Client: The target is holo-[acyl-carrier-protein] synthase from the Terrabacteria group.

Target sequence: MIKGIGIDICQISRMSLDLYKKILTHEEILLYNDLKHEQRKKEFLAGRFSAKEAIYKALSALEKDIYMQDIVILYDDKNKPYVSKPIYKDKHIWISISHEKEYAIAQAIVESIEK

Starting minibinder: GLEEIFEEFKEAMKELAGVPPGNLEDLIDAFAKELAKAYRDNGYPVSAALLRKSFFDALADIEERRDFFLSIRQR

Predicted structure:
Amino acid sequence: MIKGIGIDICQISRMSLDLYKKILTHEEILLYNDLKHEQRKKEFLAGRFSAKEAIYKALSALEKDIYMQDIVILYDDKNKPYVSKPIYKDKHIWISISHEKEYAIAQAIVESIEK
Amino acid sequence: GLEEIFEEFKEAMKELAGVPPGNLEDLIDAFAKELAKAYRDNGYPVSAALLRKSFFDALADIEERRDFFLSIRQR
Repeated sequence: MIKGIGIDICQISRMSLDLYKKILTHEEILLYNDLKHEQRKKEFLAGRFSAKEAIYKALSALEKDIYMQDIVILYDDKNKPYVSKPIYKDKHIWISISHEKEYAIAQAIVESIEK
Repeated sequence: GLEEIFEEFKEAMKELAGVPPGNLEDLIDAFAKELAKAYRDNGYPVSAALLRKSFFDALADIEERRDFFLSIRQR
């Protein structure tokens, strides 16, 4: 059962690289620092900002105090992004992040786990 | 499954991001109804009203994020 949906869109060119500490957790900064080009860094930050906003919106009826630093997004074995934190016993957070020309687009779906 | 639903969301958001405000409501209504059908066909009953609200909320945020520093949620 879907418990919440969040969508966000962020214009990549408006992202400032000096915001990385406000958007990213320590684990994600390691990923960010491996990126060599500033455009790739802007795309990464815009994607993480939009994804974390989408997650916040999807969780807003369930979790009132969730912030950028509470959310960790990593890559799985197929290089797809996934939510490493937070983890719940009764629900799962699904995300999708894409970059289309000038925009990072993110979606989050919170699905209940049925026993 | 959810991957098809994610792709449909992605295409809808990409299309809506360039639309003037005066044209948004009819397009969002159409996308919300299509997407609600896709959710039902994949076993996830979600109302068109919830989807419609999600689209409007996302697009309203784009115009309000001119000062990116003030929009970032912090502890």

Consultant: Every structure and binding effect discussed here is predicted, not measured.

Client: The first trial is L51→I, in binder helix 3, where the leucine rests on target I5. Compared with the starting design, does this version bind better?

Consultant: No, predicted binding declines, so the start remains the running best. The variant cannot be placed reliably on the target. Isoleucine branches closer to the backbone, which may fit this helical site less well.

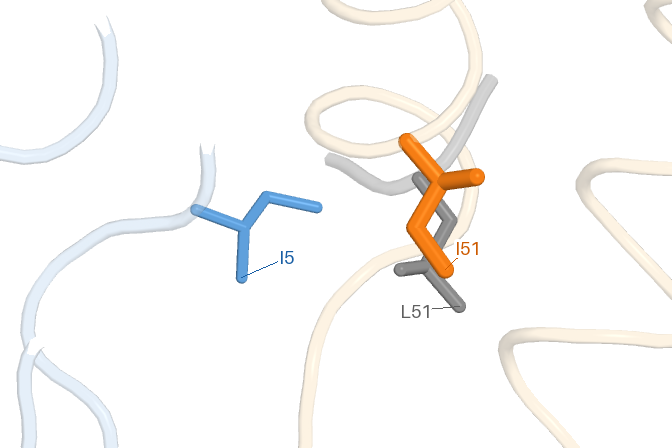
L51→I beside target I5, with the old side chain gray, the new one orange and target residues blue. The close-ups each come from a single predicted structure, whose polar contacts are dashed; the text follows the consensus of the predictions, so the two can differ.

Client: Binder F68, in helix 4, touches target C10, M15, L19 and F49, while R73, in the tail, lies against target Y56 and Y67. How does F68→R/R73→M look for binding?

Consultant: Very poor; predicted binding deteriorates sharply, and both mutations are dropped. No dependable binding arrangement emerges, and this pair alone cannot show which is responsible.

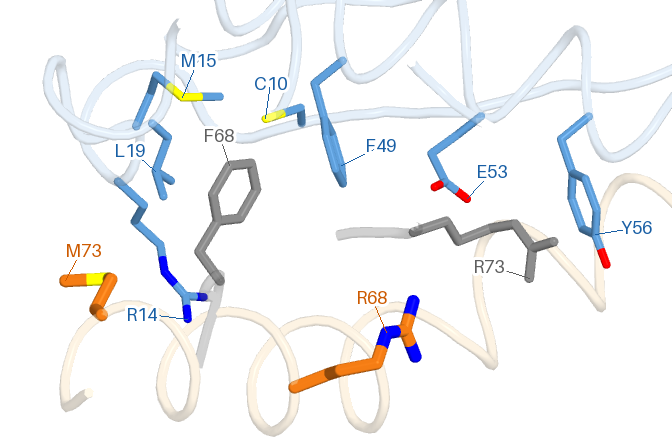
F68→R/R73→M laid onto the earlier pose, near target M15, L19, F49 and Y56.

Client: Binder A17, in helix 1, grazes target I9 and Y103, and loop residue V46 meets target I2. Would A17→V/V46→F help or hurt the interaction?

Consultant: It is predicted to hurt, so neither is kept. Both side chains grow, making crowding plausible, but the placement is too uncertain to confirm it.

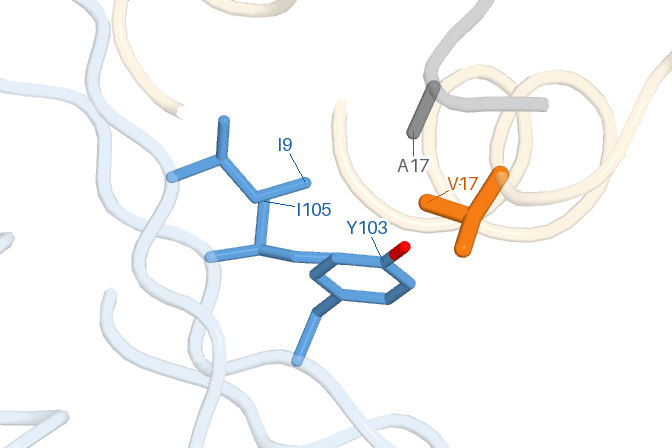
A17→V near target I9, Y103 and I105.

Client: Binder D61, in helix 3, forms a salt bridge with target K57 but sits near the like-charged target D8. R73 leans on target Y56 and Y67. Rate D61→T/R73→E: helps, hurts, or neutral?

Consultant: Hurts, by prediction, and the start stays. The new contacts are unclear. Losing the salt bridge or reversing the charge at position 73 could each contribute.

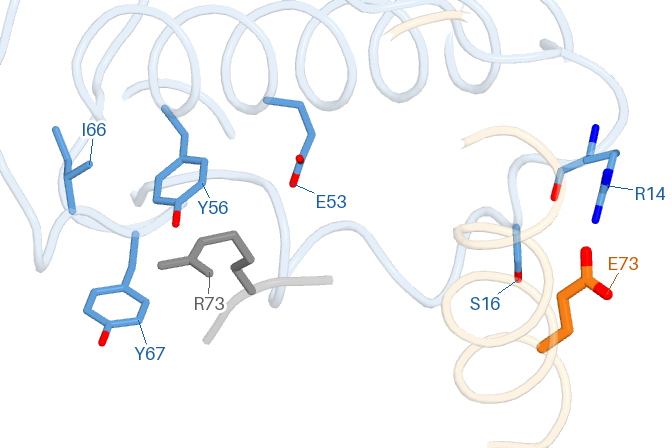
R73→E overlaid on the earlier pose, near target E53, Y56 and Y67.

Client: Binder F9, in helix 1, contacts target I7 and Q107, and I62, in helix 3, contacts target I9. Does F9→N/I62→Y improve on the running best?

Consultant: No, modelled binding declines, and the pair is discarded. Without a trustworthy structure, I can only suggest that asparagine covers the hydrophobic surface poorly, or that tyrosine is too bulky.

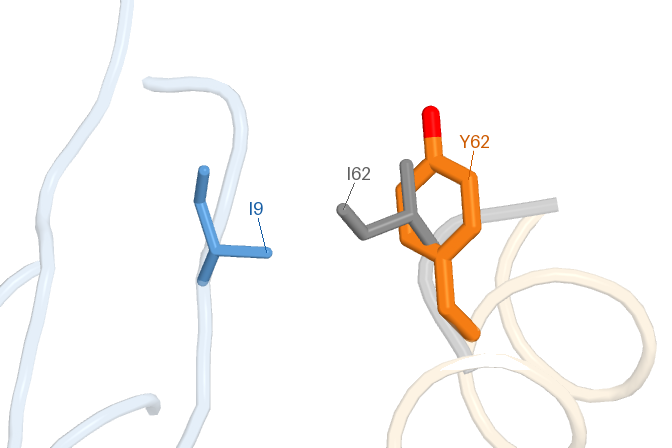
I62→Y laid onto the earlier pose beside target I9.

Client: In binder helix 1, E3 pairs with target K80, and F6 lies across target W94, I95, S96, Q107 and I109. How does E3→I/F6→Y look?

Consultant: Very poor; computed binding falls steeply, with no settled pose, so neither carries forward. Isoleucine cannot make the salt bridge, and tyrosine's hydroxyl may be costly to bury.

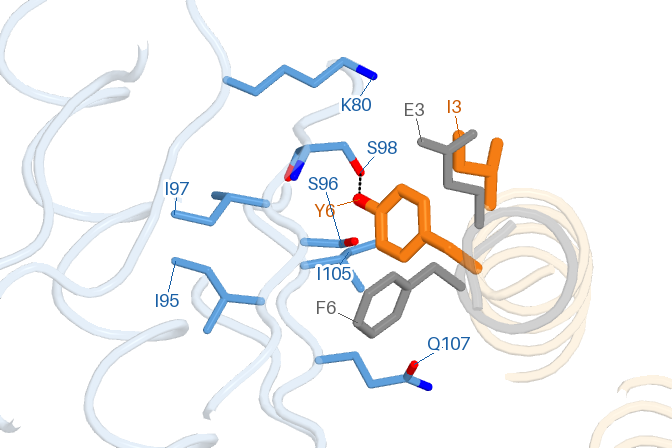
E3→I/F6→Y with target K80, I95, S96 and Q107.

Client: Binder Y39, in helix 2, touches target I2 and I109, and F69, in helix 4, touches target L19 and K22. Would Y39→F/F69→L help or hurt?

Consultant: Neither, really: predicted binding is about the same, and the start is retained. F39 meets target I5 and I109, L69 moves to target R14, and binder V46 gains target I5. This looks like an even exchange of packing.

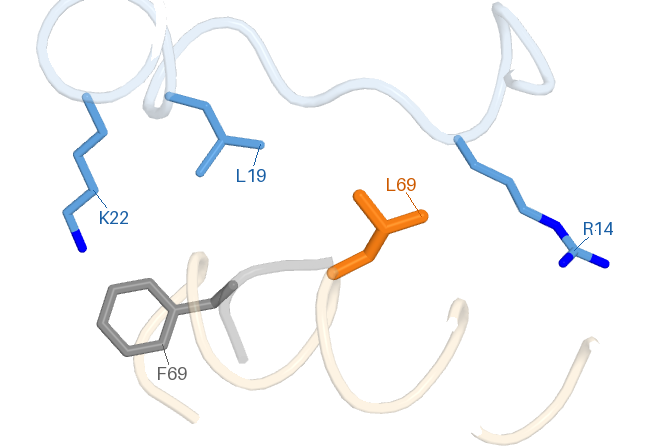
F69→L near target R14, L19 and K22.

Client: Binder F6 covers the target strands around W94 and Q107, and S54, in helix 3, sits on target I7. How do you rate F6→I/S54→P?

Consultant: Neutral in the predictions, so it is not adopted. I6 keeps target W94, I95 and S96, and P54 keeps target I7. Binder Y39 gains target I5, while binder K10 and M13 lose some packing. The contacts do not explain why these losses, and a proline in a helix, are tolerated.

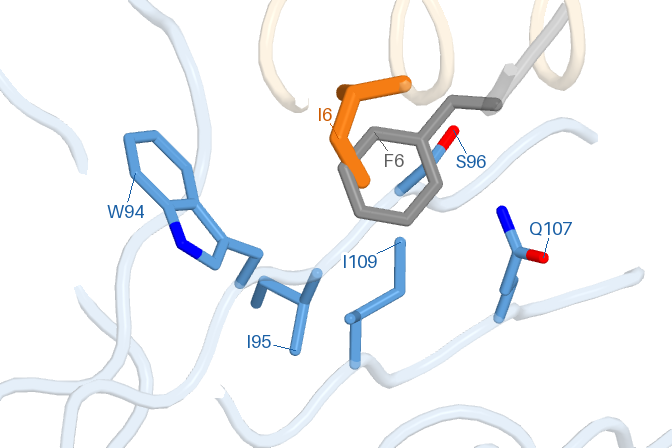
F6→I against target W94, I95, S96, Q107 and I109.

Client: Binder R65, in the loop before helix 4, forms salt bridges with target D8 and E53. It also makes a backbone hydrogen bond to target R14, touches F49 and lies near the positive K57. Does R65→G bind better than the running best?

Consultant: Yes, predicted binding improves, making this the new running best. G65 only brushes target R14, but binder R66 takes over target D8 and F49, and binder F6 gains a backbone hydrogen bond to target Q107. Glycine's flexibility may let the neighbouring arginine fill the site more comfortably.

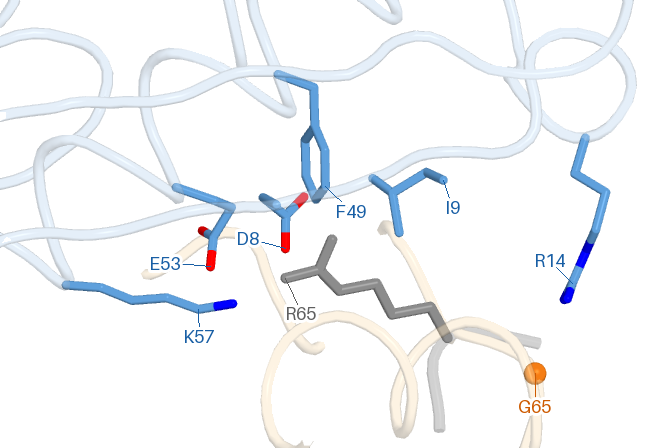
R65→G among target D8, R14, F49, E53 and K57.

Client: Binder L50, in helix 3, rests on target I5, and tail residue I72 nestles among target L19, K22, I23, F49 and M68. How does L50→N/I72→Y look?

Consultant: Very poor; expected binding drops greatly, and both are rejected. No reliable complex emerges. Asparagine may spoil a hydrophobic contact, and tyrosine may overfill the pocket.

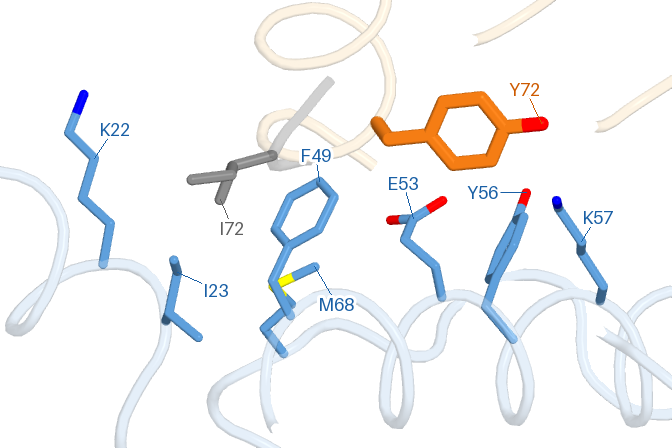
I72→Y overlaid on the earlier pose, near target K22, I23, F49 and M68.

Client: Binder F6 still covers the target's W94 patch and now bonds to Q107 too. Would F6→Y alone help or hurt?

Consultant: Hurt, according to the prediction, so phenylalanine stays. The pose is uncertain, but the only addition is a hydroxyl, which suggests this site prefers a wholly nonpolar side chain.

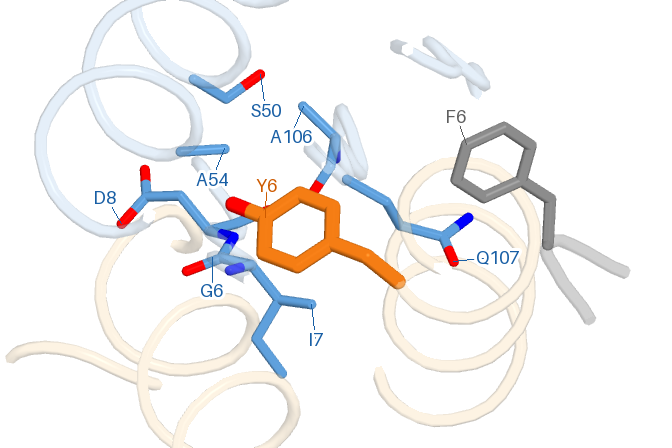
F6→Y laid onto the earlier pose, with target I7, D8 and Q107.

Client: Binder R73 now has a salt bridge to target E53, besides touching Y56 and Y67. Rate R73→M alone: helps, hurts, or neutral?

Consultant: Hurts badly in the model, leaving no clear placement, so arginine stays. Methionine is long but uncharged, so arginine's polar tip probably matters. This mutation could account for the earlier loss with F68→R/R73→M.

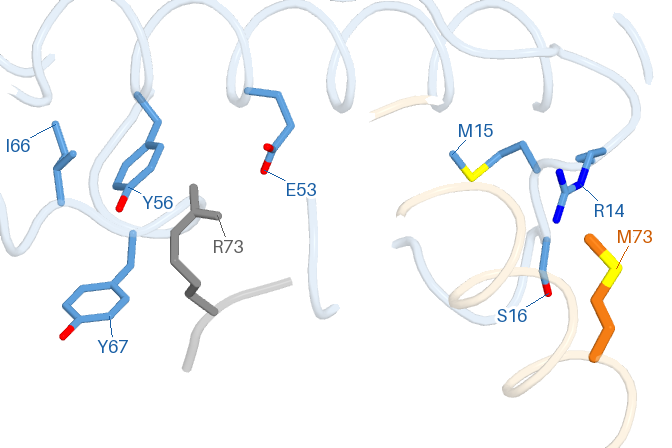
R73→M overlaid on the earlier pose, near target E53, Y56 and Y67.

Client: In binder helix 3, S54 touches target I7, and I62 touches target I9 and Y103. Compared with the running best, does S54→Q/I62→L improve binding?

Consultant: Yes, computed binding improves, and both carry forward. Q54 hydrogen-bonds to the backbone of target I5 and I7 and lies against G6 and I7. L62 adds target C10 and Q11, and binder Y39 gains target I5. Glutamine probably reaches backbone groups that serine cannot, though leucine's broader packing may matter as much.

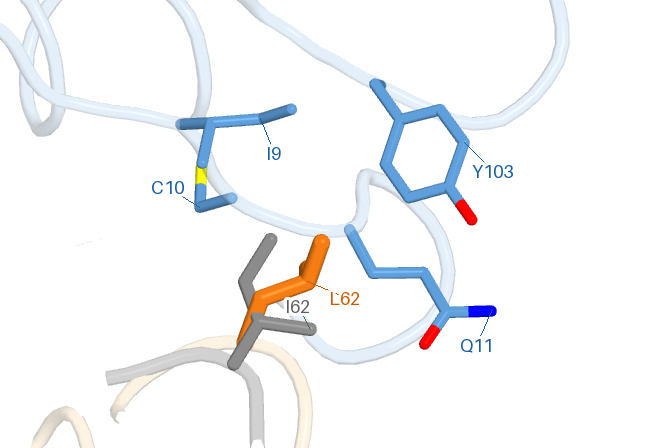
I62→L with target I9, C10, Q11 and Y103.

Client: Binder F9 meets target I7 and Q107, while F68 meets target C10, R14, M15, L19 and F49. How does F9→M/F68→R look?

Consultant: Promising: predicted binding improves, and this becomes the running best. M9 keeps the same partners. R68 retains target F49, forms salt bridges with D8 and E53 and bonds to the backbone of I9, despite the nearby K57. Binder D61 also regains its bridge to target K57. R68 plausibly satisfies the acidic site once held by binder R65, although neither mutation is tested alone.

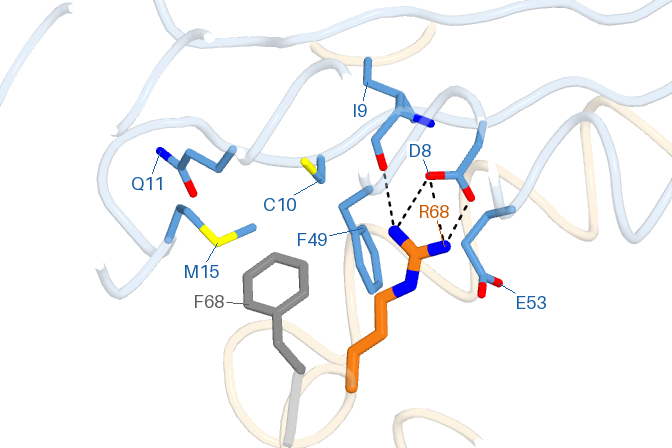
F68→R near target D8, I9, F49 and E53.

Client: Binder M13, in helix 1, lies on target I7, I9 and I105, and R68 bridges to target D8 and E53. Would M13→Y/R68→I help or hurt?

Consultant: It is expected to hurt a great deal, so both are dropped. Y13 keeps target I105 and hydrogen-bonds to Q107 but leaves I7 and I9. I68 touches target M15, L19 and F49, without arginine's polar bonds. Either the vacated hydrophobic surface or the unpaired acids could be responsible.

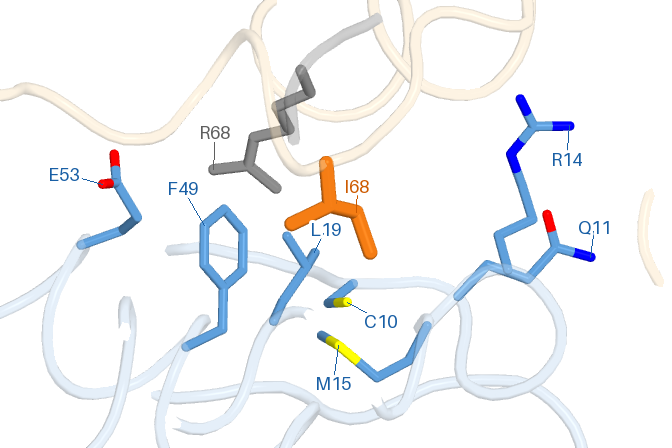
R68→I among target M15, L19, F49 and E53.

Client: The binder's own I5, in helix 1, skims target Q107 and I109, and its F55, in helix 3, rests on target I7. What is your rating of I5→W/F55→Q?

Consultant: Hurts severely, by prediction, and neither is kept. With no credible pose, the cause is a guess: a bulky tryptophan and a polar glutamine may disturb packing between the binder's own helices.

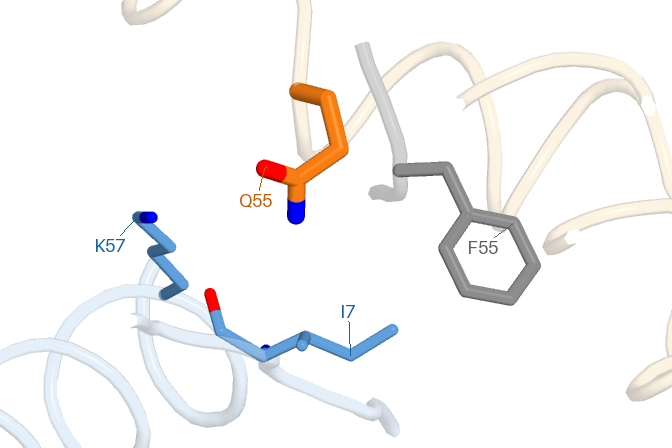
F55→Q laid onto the earlier pose, near target I7 and K57.

Client: In binder helix 4, R66 now leans on target R14, and F69 on target R14, M15, L19 and F49. Does R66→H/F69→L bind better than the running best?

Consultant: Yes, modelled binding improves, and both are adopted. H66 hardly reaches target R14, while L69 keeps the same partners. Binder I72 gains target I23 and M68, though binder R68 loses its bridge to target E53. Smaller side chains may let the tail settle closer, but F69→L was earlier part of a neutral pair, so context or H66 may matter.

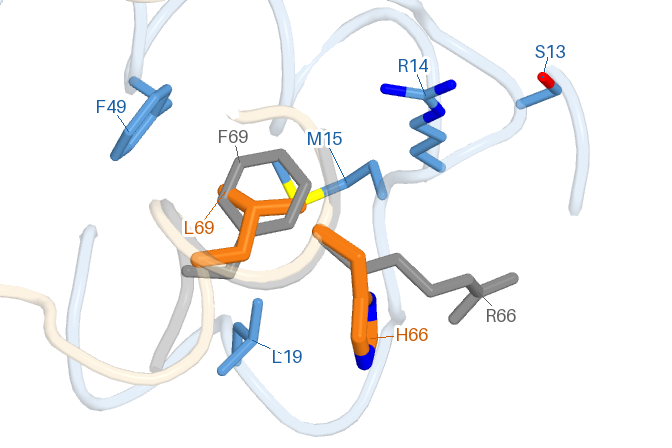
R66→H/F69→L beside target R14, M15, L19 and F49.

Client: Binder loop residue P45 has no lasting target contact. The terminal R75 bridges to target D70, touches Y67 and bonds to the backbone of D65. How does P45→E/R75→Q look?

Consultant: Poor; predicted binding deteriorates, and the running best stands. E45 makes no steady contact either, Q75 merely grazes target K22, and binder R73 loses a hydrogen bond to the backbone of target I66. The tail probably loses an anchor, though removing proline could also loosen its loop.

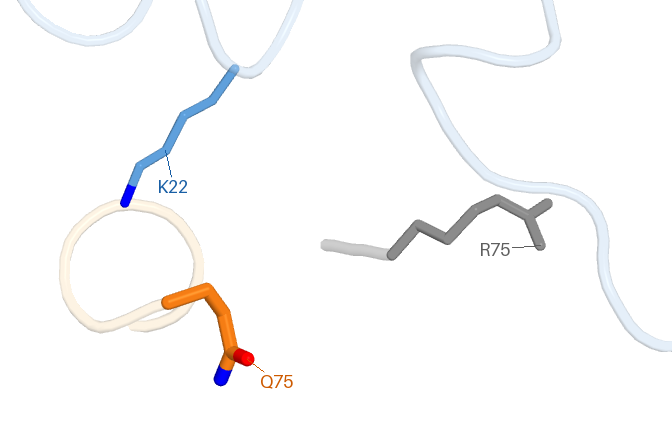
R75→Q near target K22, with the old binder laid onto the new pose.

Client: Binder F6 covers the target's W94 patch and bonds to Q107, while R73 contacts target Y56, Y67 and the I66 backbone. Would F6→L/R73→M help or hurt?

Consultant: Hurt, by a large predicted margin, so both are rejected. L6 keeps the packing but not the hydrogen bond, and M73 moves to target K22 and I23. The whole binder shifts, and its M9 leaves target I7 and Q107. R73→M is the likelier cause, given its effect alone.

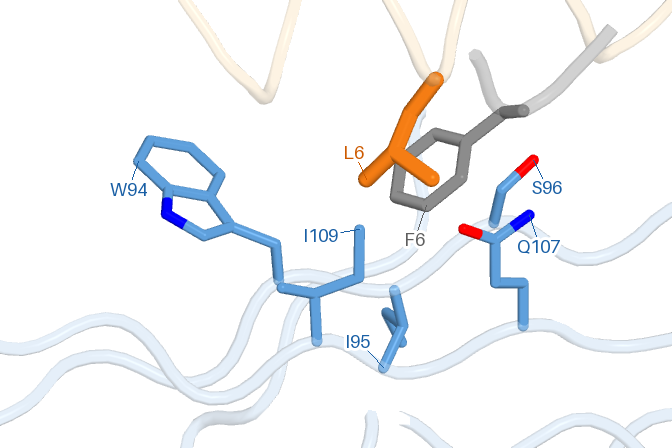
F6→L against target W94, I95, S96, Q107 and I109.

Client: Which design is best overall?

Consultant: The one carrying F9→M/S54→Q/I62→L/R65→G/R66→H/F68→R/F69→L. It is predicted to bind far better than the start, and its interface is modelled with confidence.

Final sequence: GLEEIFEEMKEAMKELAGVPPGNLEDLIDAFAKELAKAYRDNGYPVSAALLRKQFFDALADLEEGHDRLLSIRQR

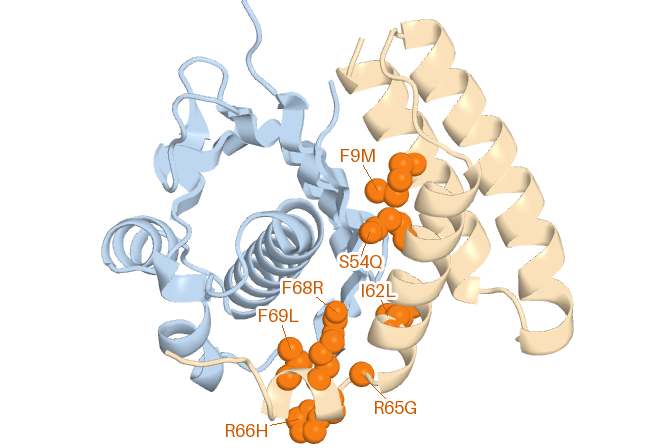
The final complex, with the target pale blue, the binder pale orange and side chains that differ from the start as orange spheres.

Client: What does this target want from a binder?

Consultant: The predictions favor nonpolar cover over the target's strands: binder F6 on the W94 patch, M9 and M13 around target I7, L50 and L51 on target I5, F55 on target I7, and L62 on target I9. Glutamine at binder position 54 adds hydrogen bonds to the strand backbone.

Further along, they favor glycine at binder position 65 and an arginine that reaches target D8, supplied here by R68. Binder L69 and I72 provide medium-sized hydrophobic side chains for target L19 and F49. In the tail, R73 lies against target Y56 and Y67, and R75 pairs with target D70.

The clearest things to avoid, each tested alone, are methionine at binder position 73, tyrosine at 6 and isoleucine at 51. Paired mutations argue more tentatively against putting polar residues on hydrophobic contacts, enlarging I72, or removing the arginines at 68 and 75.